# Changing a minibinder against an Enterococcus RrF2 family regulator

The target was an RrF2 family transcriptional regulator from Enterococcus.

Target sequence: MPYSTSFPLAIEVIIFIHINNEENCHEFLSTRIIAENLNIPLSTTIKIISKLIRSNLLESKEGAHGGIATKKDLSEISLYEVLVSVENNVSLFKIPKNFTSSMRKYQEIFDKGLAALNQLEDDTTVYLKEVSLKDLL

Starting minibinder: GKSVSEEWKEVRQKFTKKVKKAAKKGEYSKKERALKILMLSLFRHRATDEKEKEKIDEAIEELRKN

Co-folded model of the target and the binder:
């Protein structure tokens, strides 16, 4: 699979927190409540939330009334932002920059194939940047 | 008052019902149908209530018809 499970989990986490912050009037949610309601292990939830805070998609507040909240509206968060927040490598394909001499016999066909894969990766990136989390709702 | 868990379940159910209704009316573009199917699939993965899963499957099927 080109992407880990972190990407769909991050989508779920952000949407859950946002809806509970904005629509159900819960200012901040504990990490434990998030993990329980999404049926995600607490350790995994902590890792994902930490990455999302580092990327300024979520914020945390300490204290008795603290917890986790979204930092901006779902319309301002693209799928691409979520992907890069939780993935170290966002490339869909392991595309070599150049084919070696071992592929020389079929060089033109392979160059066309590589160009097609690069274009597909660029198109996918553009698409992910154009879709907001709001568009899923 | 309602718990967060009860409120979240209601949000999922309301969304599922809204999407099924709009899909029956043909209100979604091809792109919108794909995005709604994505969101319903995420909700289905987490749902523990079999009736909720059935309602989600009905909504997804409606989206795929149109």

The structures and binding effects described here all came from computation, and none was measured.

## Step 1: valine in place of Leu35

Leu35, in the binder's second helix, rested against the target's Val131, Asp135 and Leu136. With valine there, predicted binding was greatly reduced relative to the starting design, the initial baseline. No reliable bound arrangement emerged. Valine is shorter and less comfortable in a helix, so it probably could not fill the space leucine had occupied.

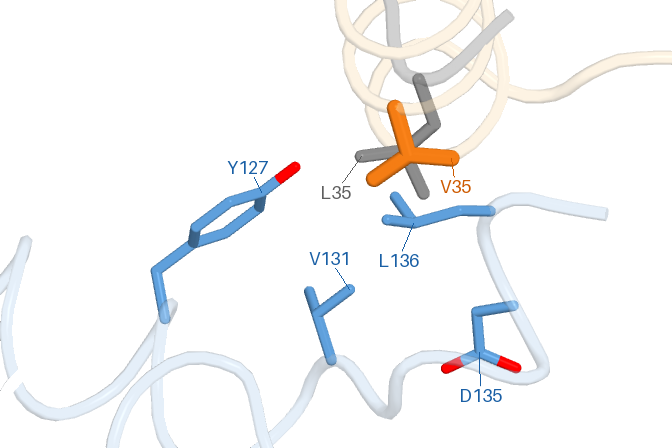
Valine in place of binder Leu35 near target Tyr127, Val131, Asp135 and Leu136, with the old side chain gray, the new one orange and target residues blue. Dashes in these pictures mark polar contacts in a single prediction; the text counts only contacts that most of the models share.

## Step 2: arginine in place of Lys31

Lys31, earlier in the same helix, lay against the target's Tyr127. Arginine underperformed in silico, and the baseline stood. The new side chain formed a salt bridge with target Asp135 but left Tyr127. An exposed ion pair competes with water, and this one may have been worth less than lysine's fit against the ring.

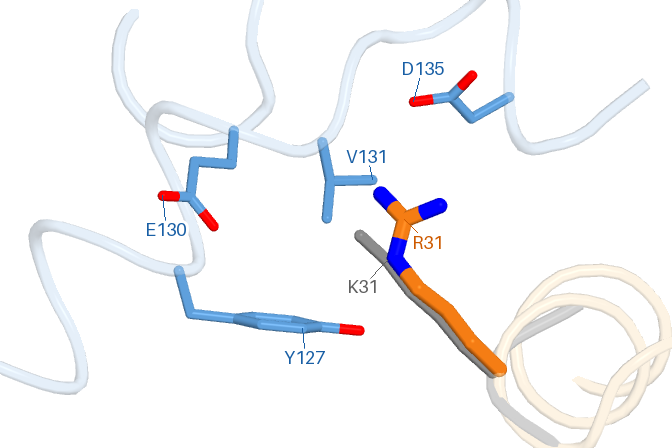
Arginine in place of binder Lys31, with target Tyr127, Glu130, Val131 and Asp135.

## Step 3: phenylalanine in place of Met39

The binder's Met39, also in the second helix, touched a hydrophobic cluster of target Ile15, Leu136 and Leu137. Phenylalanine was predicted to destabilize the complex severely and was dropped. The variant could not be placed on the target with confidence. Methionine can bend between neighboring side chains, whereas a rigid ring was probably the wrong shape despite being hydrophobic.

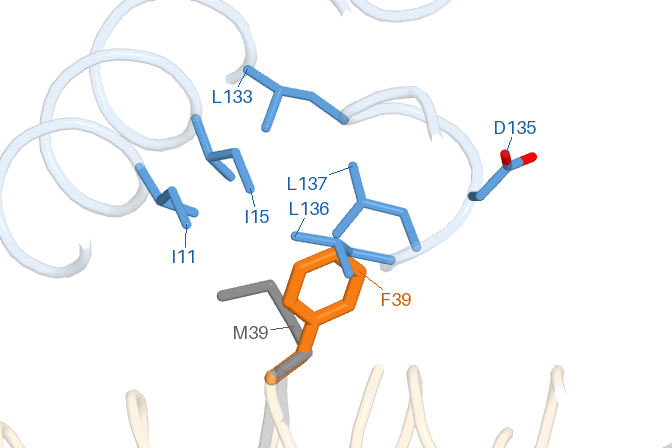
Phenylalanine in place of binder Met39, laid onto the earlier design's pose, with target Ile11, Ile15, Leu133, Asp135, Leu136 and Leu137.

## Step 4: glutamate in place of Leu42

One turn further along, the binder's Leu42 leaned on target Ile11 and Glu12. The predicted effect of glutamate was strongly negative, leaving the baseline as it was. No convincing complex was modelled. The change likely cost twice, by removing nonpolar cover from Ile11 and bringing a negative charge close to Glu12.

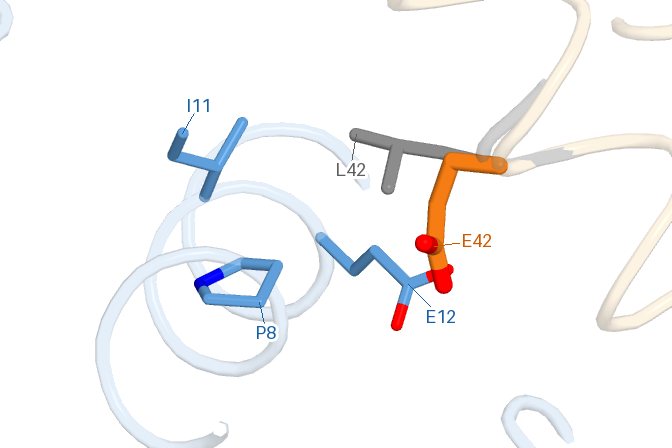
Glutamate in place of binder Leu42, laid onto the earlier design's pose, with target Pro8, Ile11 and Glu12.

## Step 5: proline in place of Lys18

Lys18, in the binder's first helix, hydrogen bonded to the backbone of Leu137, the target's last residue. Proline was expected to hurt badly and was not kept. How this variant would sit on the target was uncertain. Proline cannot donate that hydrogen bond, and it may also have distorted the helix.

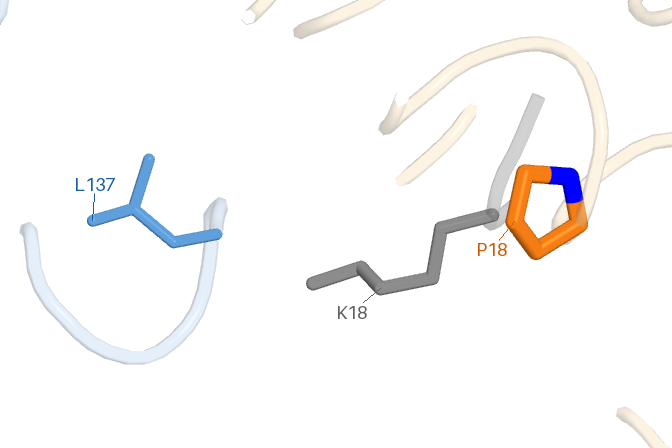
Proline in place of binder Lys18, beside target Leu137.

## Step 6: tyrosine in place of Lys31

The baseline still had the binder's Lys31 resting on target Tyr127. Tyrosine at this position underperformed by a wide margin in silico, so lysine remained. The modelling gave no trustworthy pose. Although aromatic rings can stack, this site may have needed lysine's slender, flexible chain or its charged tip.

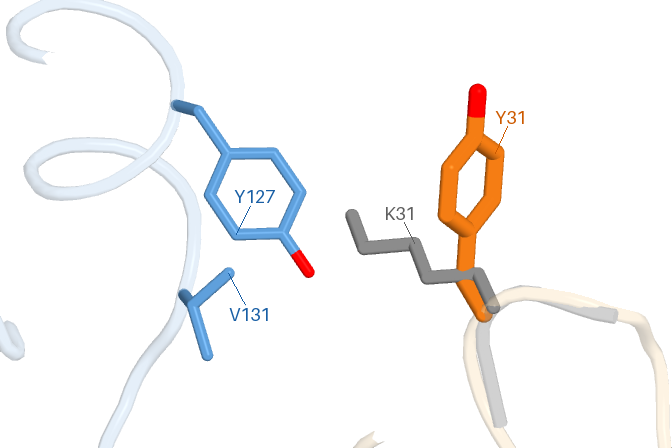
Tyrosine in place of binder Lys31, laid onto the earlier design's pose, with target Tyr127 and Val131.

## Step 7: leucine in place of Lys18

This change again replaced the binder lysine that bonded to the backbone of target Leu137. Predicted binding was sharply reduced, and leucine was discarded. Once more, no dependable binding mode was found. Leucine suits helices well, so helix disruption alone was unlikely to explain both results at this position. The shared loss of a positively charged hydrogen bond donor was the simpler inference.

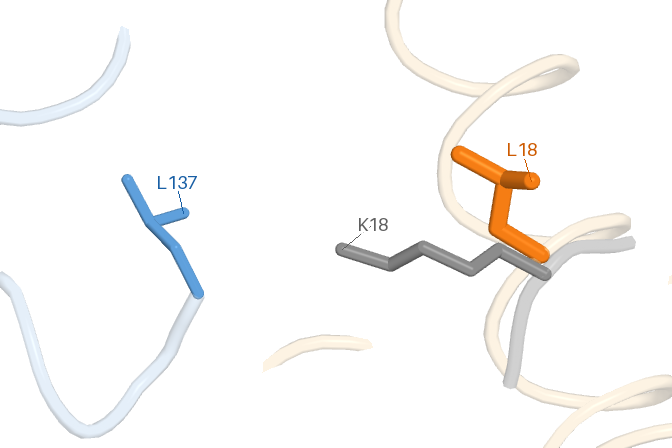
Leucine in place of binder Lys18, beside target Leu137.

## Step 8: tyrosine in place of Leu38

The binder's Leu38, in the second helix, only grazed target Leu136. Tyrosine was predicted to stabilize the complex, and this design became the baseline. The new side chain settled against target Ile11. Its longer, broader shape probably reached hydrophobic surface that leucine had left unused, with little existing contact to give up.

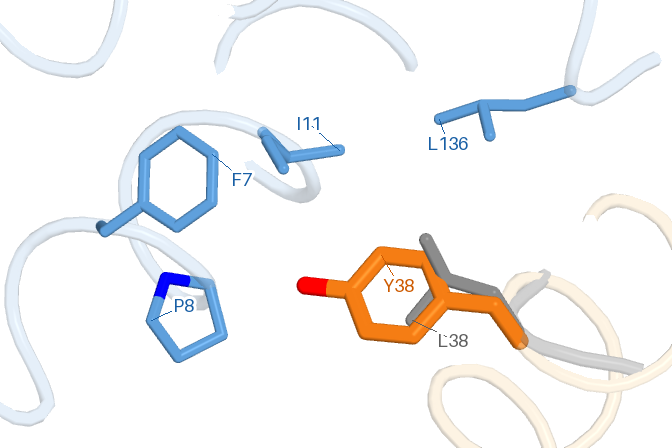
Tyrosine in place of binder Leu38, with target Phe7, Pro8, Ile11 and Leu136.

## Step 9: valine in place of Leu42

In the new baseline, binder Leu42 still touched target Ile11 and Glu12. Valine was expected to hurt and was not adopted.

It kept the contact with Glu12 but no longer reached Ile11. Elsewhere, binder Trp8 gained target Ile15, while binder Val4 lost target His26 and binder Glu7 lost both Asn24 and its hydrogen bond to His26. Together with the glutamate result, this suggested that position 42 needed both nonpolar character and enough length to cover Ile11.

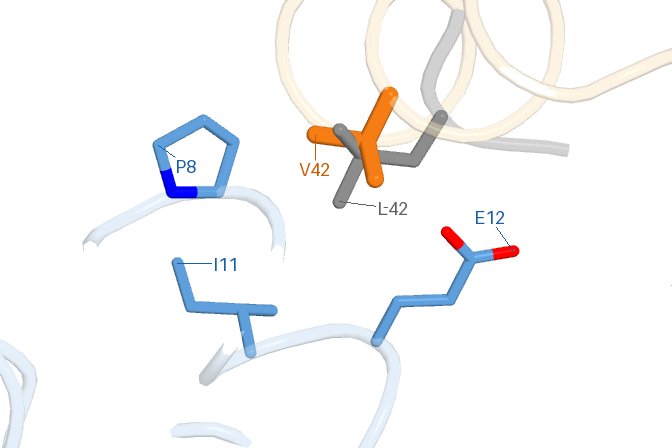
Valine in place of binder Leu42, with target Pro8, Ile11 and Glu12.

## Step 10: serine in place of Arg46

Arg46, in the binder's second helix, lay against target Glu12 and Ile40, formed a salt bridge with Glu12, and hydrogen bonded to the backbone of target Leu38 and Asn39. Serine outperformed it in silico and was carried forward alongside Tyr38.

Ser46 hydrogen bonded to Glu12 and touched target Leu38, while binder Leu42 shifted from Glu12 to target Pro8. The contacts alone did not explain the gain, since much was given up. Possibly a small polar residue let the helix seat better and avoided the cost of immobilizing a long, charged side chain.

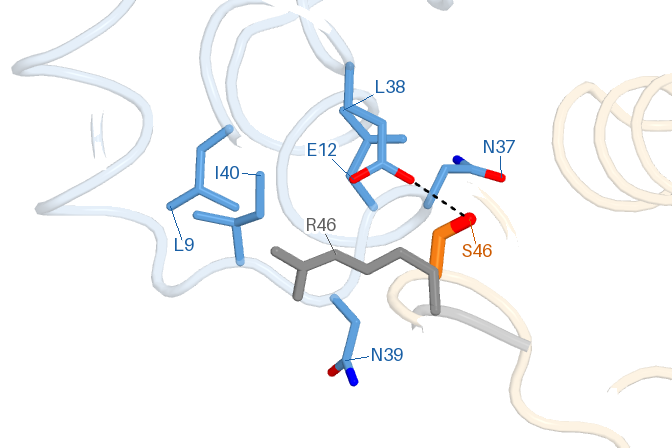
Serine in place of binder Arg46, with target Leu9, Glu12, Asn37, Leu38, Asn39 and Ile40.

## Step 11: arginine in place of Lys2

Lys2 sat in the loop at the start of the binder and had no lasting contact with the target. Predicted binding was essentially unchanged with arginine, so the baseline stayed. Arginine also stayed clear of the target, and exchanging positive residues away from the interface presumably altered little.

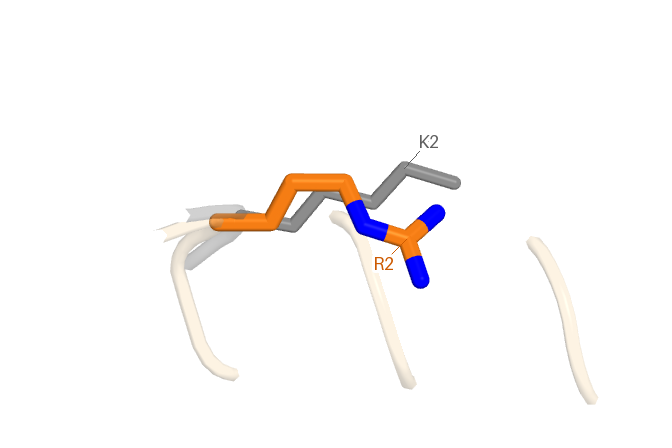
Arginine in place of binder Lys2, with no target residue near enough to draw.

## Step 12: glutamate in place of Gln13

Gln13 belonged to the binder's first helix but did not consistently touch the target. The predicted effect of glutamate was about neutral, and the change was not kept. Glutamate found no steady partner on the target either. Its added charge was probably tolerated because it stayed away from the interface.

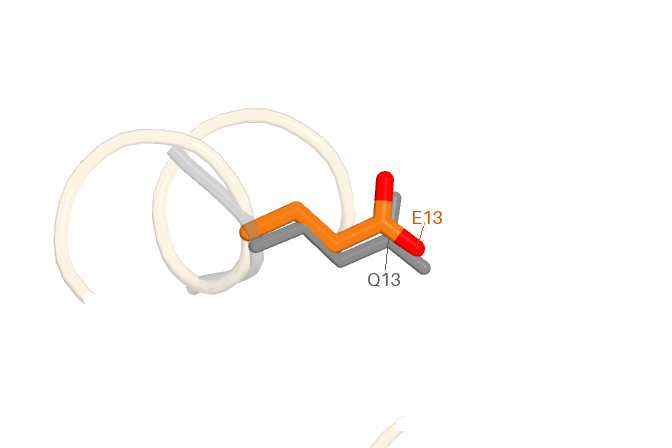
Glutamate in place of binder Gln13, with no target residue near enough to draw.

## Step 13: isoleucine in place of Lys31

The binder's Lys31 continued to rest on target Tyr127. Putting isoleucine there was predicted to destabilize the complex markedly, and lysine stayed.

Isoleucine did keep the Tyr127 contact, but nearby binder Leu35 lost target Asp135, and binder Val4 picked up target Leu29. Simply touching Tyr127 therefore seemed insufficient. Since arginine and tyrosine had also fallen short, the site probably favored lysine's particular combination of flexibility, narrow shape and charge.

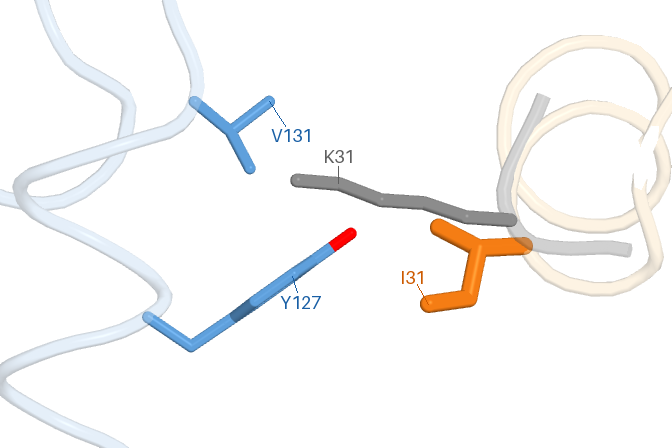
Isoleucine in place of binder Lys31, with target Tyr127 and Val131.

## Step 14: leucine in place of Trp8

Trp8, in the binder's first helix, spanned the target's Phe16, Ile19 and Leu38. The predicted effect of leucine was heavily negative, so tryptophan was retained.

Leucine touched target Phe16 and Asn37 but lost Ile19 and Leu38. Binder Ser5 gained a hydrogen bond to Asn37, and binder Leu42 regained target Glu12. These additions apparently could not replace the broad indole ring's coverage of the hydrophobic patch.

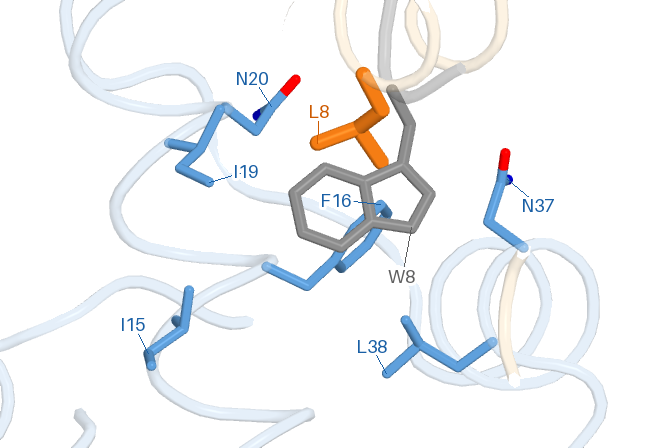
Leucine in place of binder Trp8, with target Ile15, Phe16, Ile19, Asn20, Asn37 and Leu38.

## Step 15: tyrosine in place of Glu7

By this point Glu7, in the binder's first helix, only brushed target Asn20 and Asn24. Tyrosine performed about the same in silico, and the baseline did not move.

The ring lay against target Ile19, Glu23 and Asn24, with a hydrogen bond to Glu23, and binder Trp8 gained target Ile15. The richer contacts did not account for the flat result. Perhaps the cost of taking the hydroxyl out of water offset the added packing.

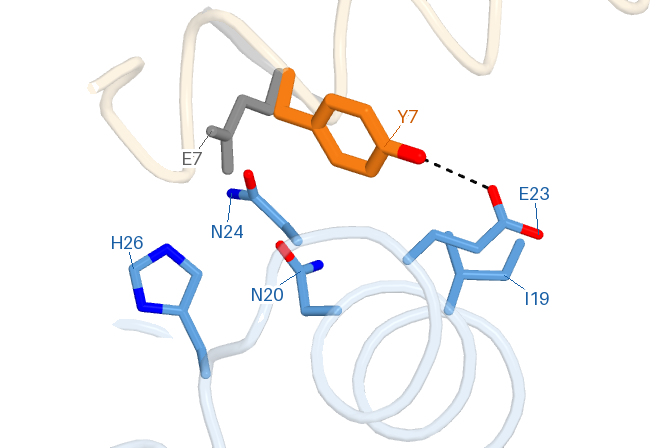
Tyrosine in place of binder Glu7, with target Ile19, Asn20, Glu23, Asn24 and His26.

## Step 16: lysine in place of Ser46

The binder's Ser46 hydrogen bonded to target Glu12 and touched target Leu38. Lysine was expected to hurt considerably and was set aside.

Lysine lay against both residues, made a salt bridge with Glu12 and bonded to the backbone of target Leu38 and Asn39, much as arginine had. However, binder Leu42 lost target Pro8 and Ile11. A long side chain here may have gained polar contacts at the expense of neighboring hydrophobic packing.

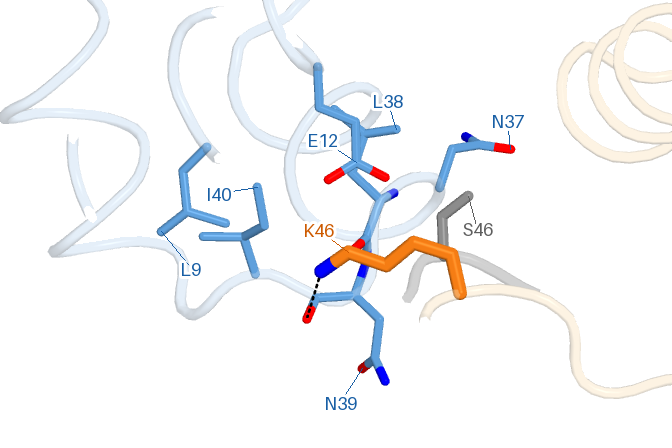
Lysine in place of binder Ser46, with target Leu9, Glu12, Asn37, Leu38, Asn39 and Ile40.

## Step 17: phenylalanine in place of Glu7

The baseline's Glu7 still made only glancing contact with target Asn20 and Asn24. With phenylalanine, predicted binding was improved, and the change joined Tyr38 and Ser46 in a new baseline.

The ring nestled against target Ile19, Asn20, Glu23 and Asn24, and binder Trp8 gained target Ile15. That Trp8 contact had also appeared with tyrosine, so it could not explain the gain alone. Without a hydroxyl to accommodate, the ring may have fitted more snugly against Ile19 and the nonpolar portions of its neighbors.

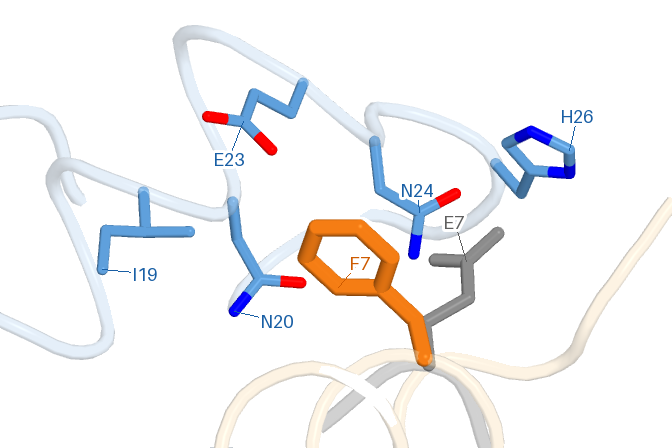
Phenylalanine in place of binder Glu7, with target Ile19, Asn20, Glu23, Asn24 and His26.

## Step 18: lysine in place of Ser46, alongside Phe7

In the baseline containing Phe7, binder Ser46 retained its hydrogen bond to target Glu12 and its contact with target Leu38. Lysine again reduced predicted binding greatly, so serine remained.

Lysine touched both residues, formed the Glu12 salt bridge and bonded to the Leu38 backbone. Binder Val4 gained target Asn37, and binder Trp8 gained a hydrogen bond to Glu12. This time Leu42 lost nothing, so its displacement could not be the whole explanation, and the contacts left the penalty unexplained. Across arginine and both lysine variants, the likeliest reading was that this site disfavored long, positive side chains.

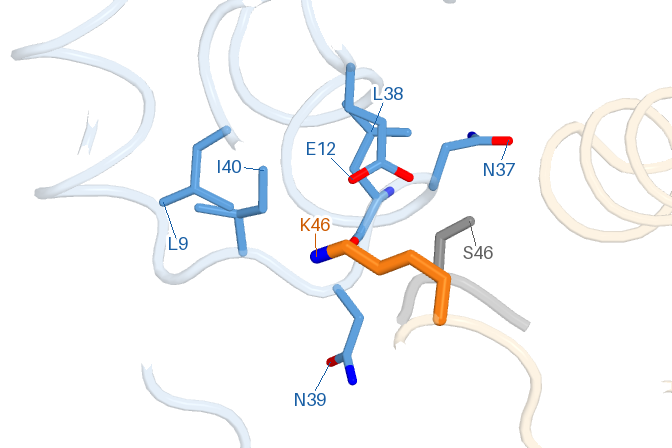
Lysine in place of binder Ser46 in the Phe7 design, with target Leu9, Glu12, Asn37, Leu38, Asn39 and Ile40.

## Step 19: leucine in place of Phe15

Phe15, in the binder's first helix, pressed against target Leu137. Leucine was predicted to destabilize the complex substantially and was not carried forward.

The smaller residue hardly reached Leu137. Binder Trp8 and Met39 both lost target Ile15, although binder Leu42 regained target Glu12. The phenyl ring probably supported the surrounding hydrophobic cluster as well as making its own contact.

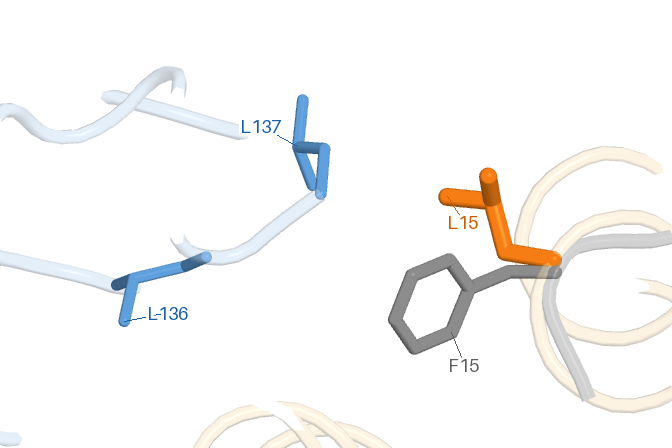
Leucine in place of binder Phe15, with target Leu136 and Leu137.

## The final design

The best design came from step 17, with phenylalanine in place of Glu7, tyrosine in place of Leu38 and serine in place of Arg46. It far outperformed the starting design in silico, and its interface was predicted with confidence.

Final sequence: GKSVSEFWKEVRQKFTKKVKKAAKKGEYSKKERALKIYMLSLFRHSATDEKEKEKIDEAIEELRKN

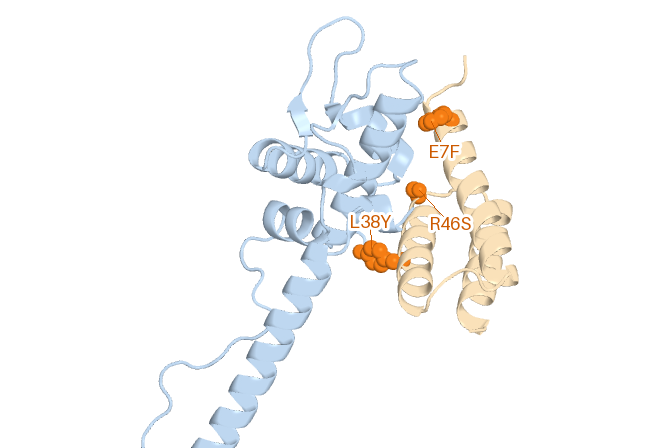
The whole final complex, with the target pale blue, the binder pale orange and side chains that differ from the start as orange spheres.

## What the predictions favored for this target

The predictions favored well-fitted hydrophobic side chains from both binder helices. Binder Trp8 covered target Ile15, Phe16, Ile19 and Leu38, while binder Phe15 covered target Leu137, and both positions preferred their rings to leucine. Binder Leu35 and flexible Met39 met the target's C-terminal stretch, and binder Leu42 reached target Pro8 and Ile11. Where the binder had made only light contact, larger rings were favored: tyrosine at 38 against target Ile11, and phenylalanine at 7 beside target Ile19.

Among polar binder residues, the predictions favored Lys18 bonding to the target's Leu137 backbone, Lys31 against target Tyr127, and a small serine at 46 bonding to target Glu12. Binder Val4, Val11 and Lys36 also contacted the target but were never varied, while positions 2 and 13 tolerated the changes tried.

The changes to avoid, according to the predictions, were shrinking the hydrophobic anchors, putting a rigid ring at 39 or an acid at 42, replacing the lysines at 18 and 31, and using a long positive residue at 46. Added salt bridges and hydrogen bonds were no guarantee of better predicted binding.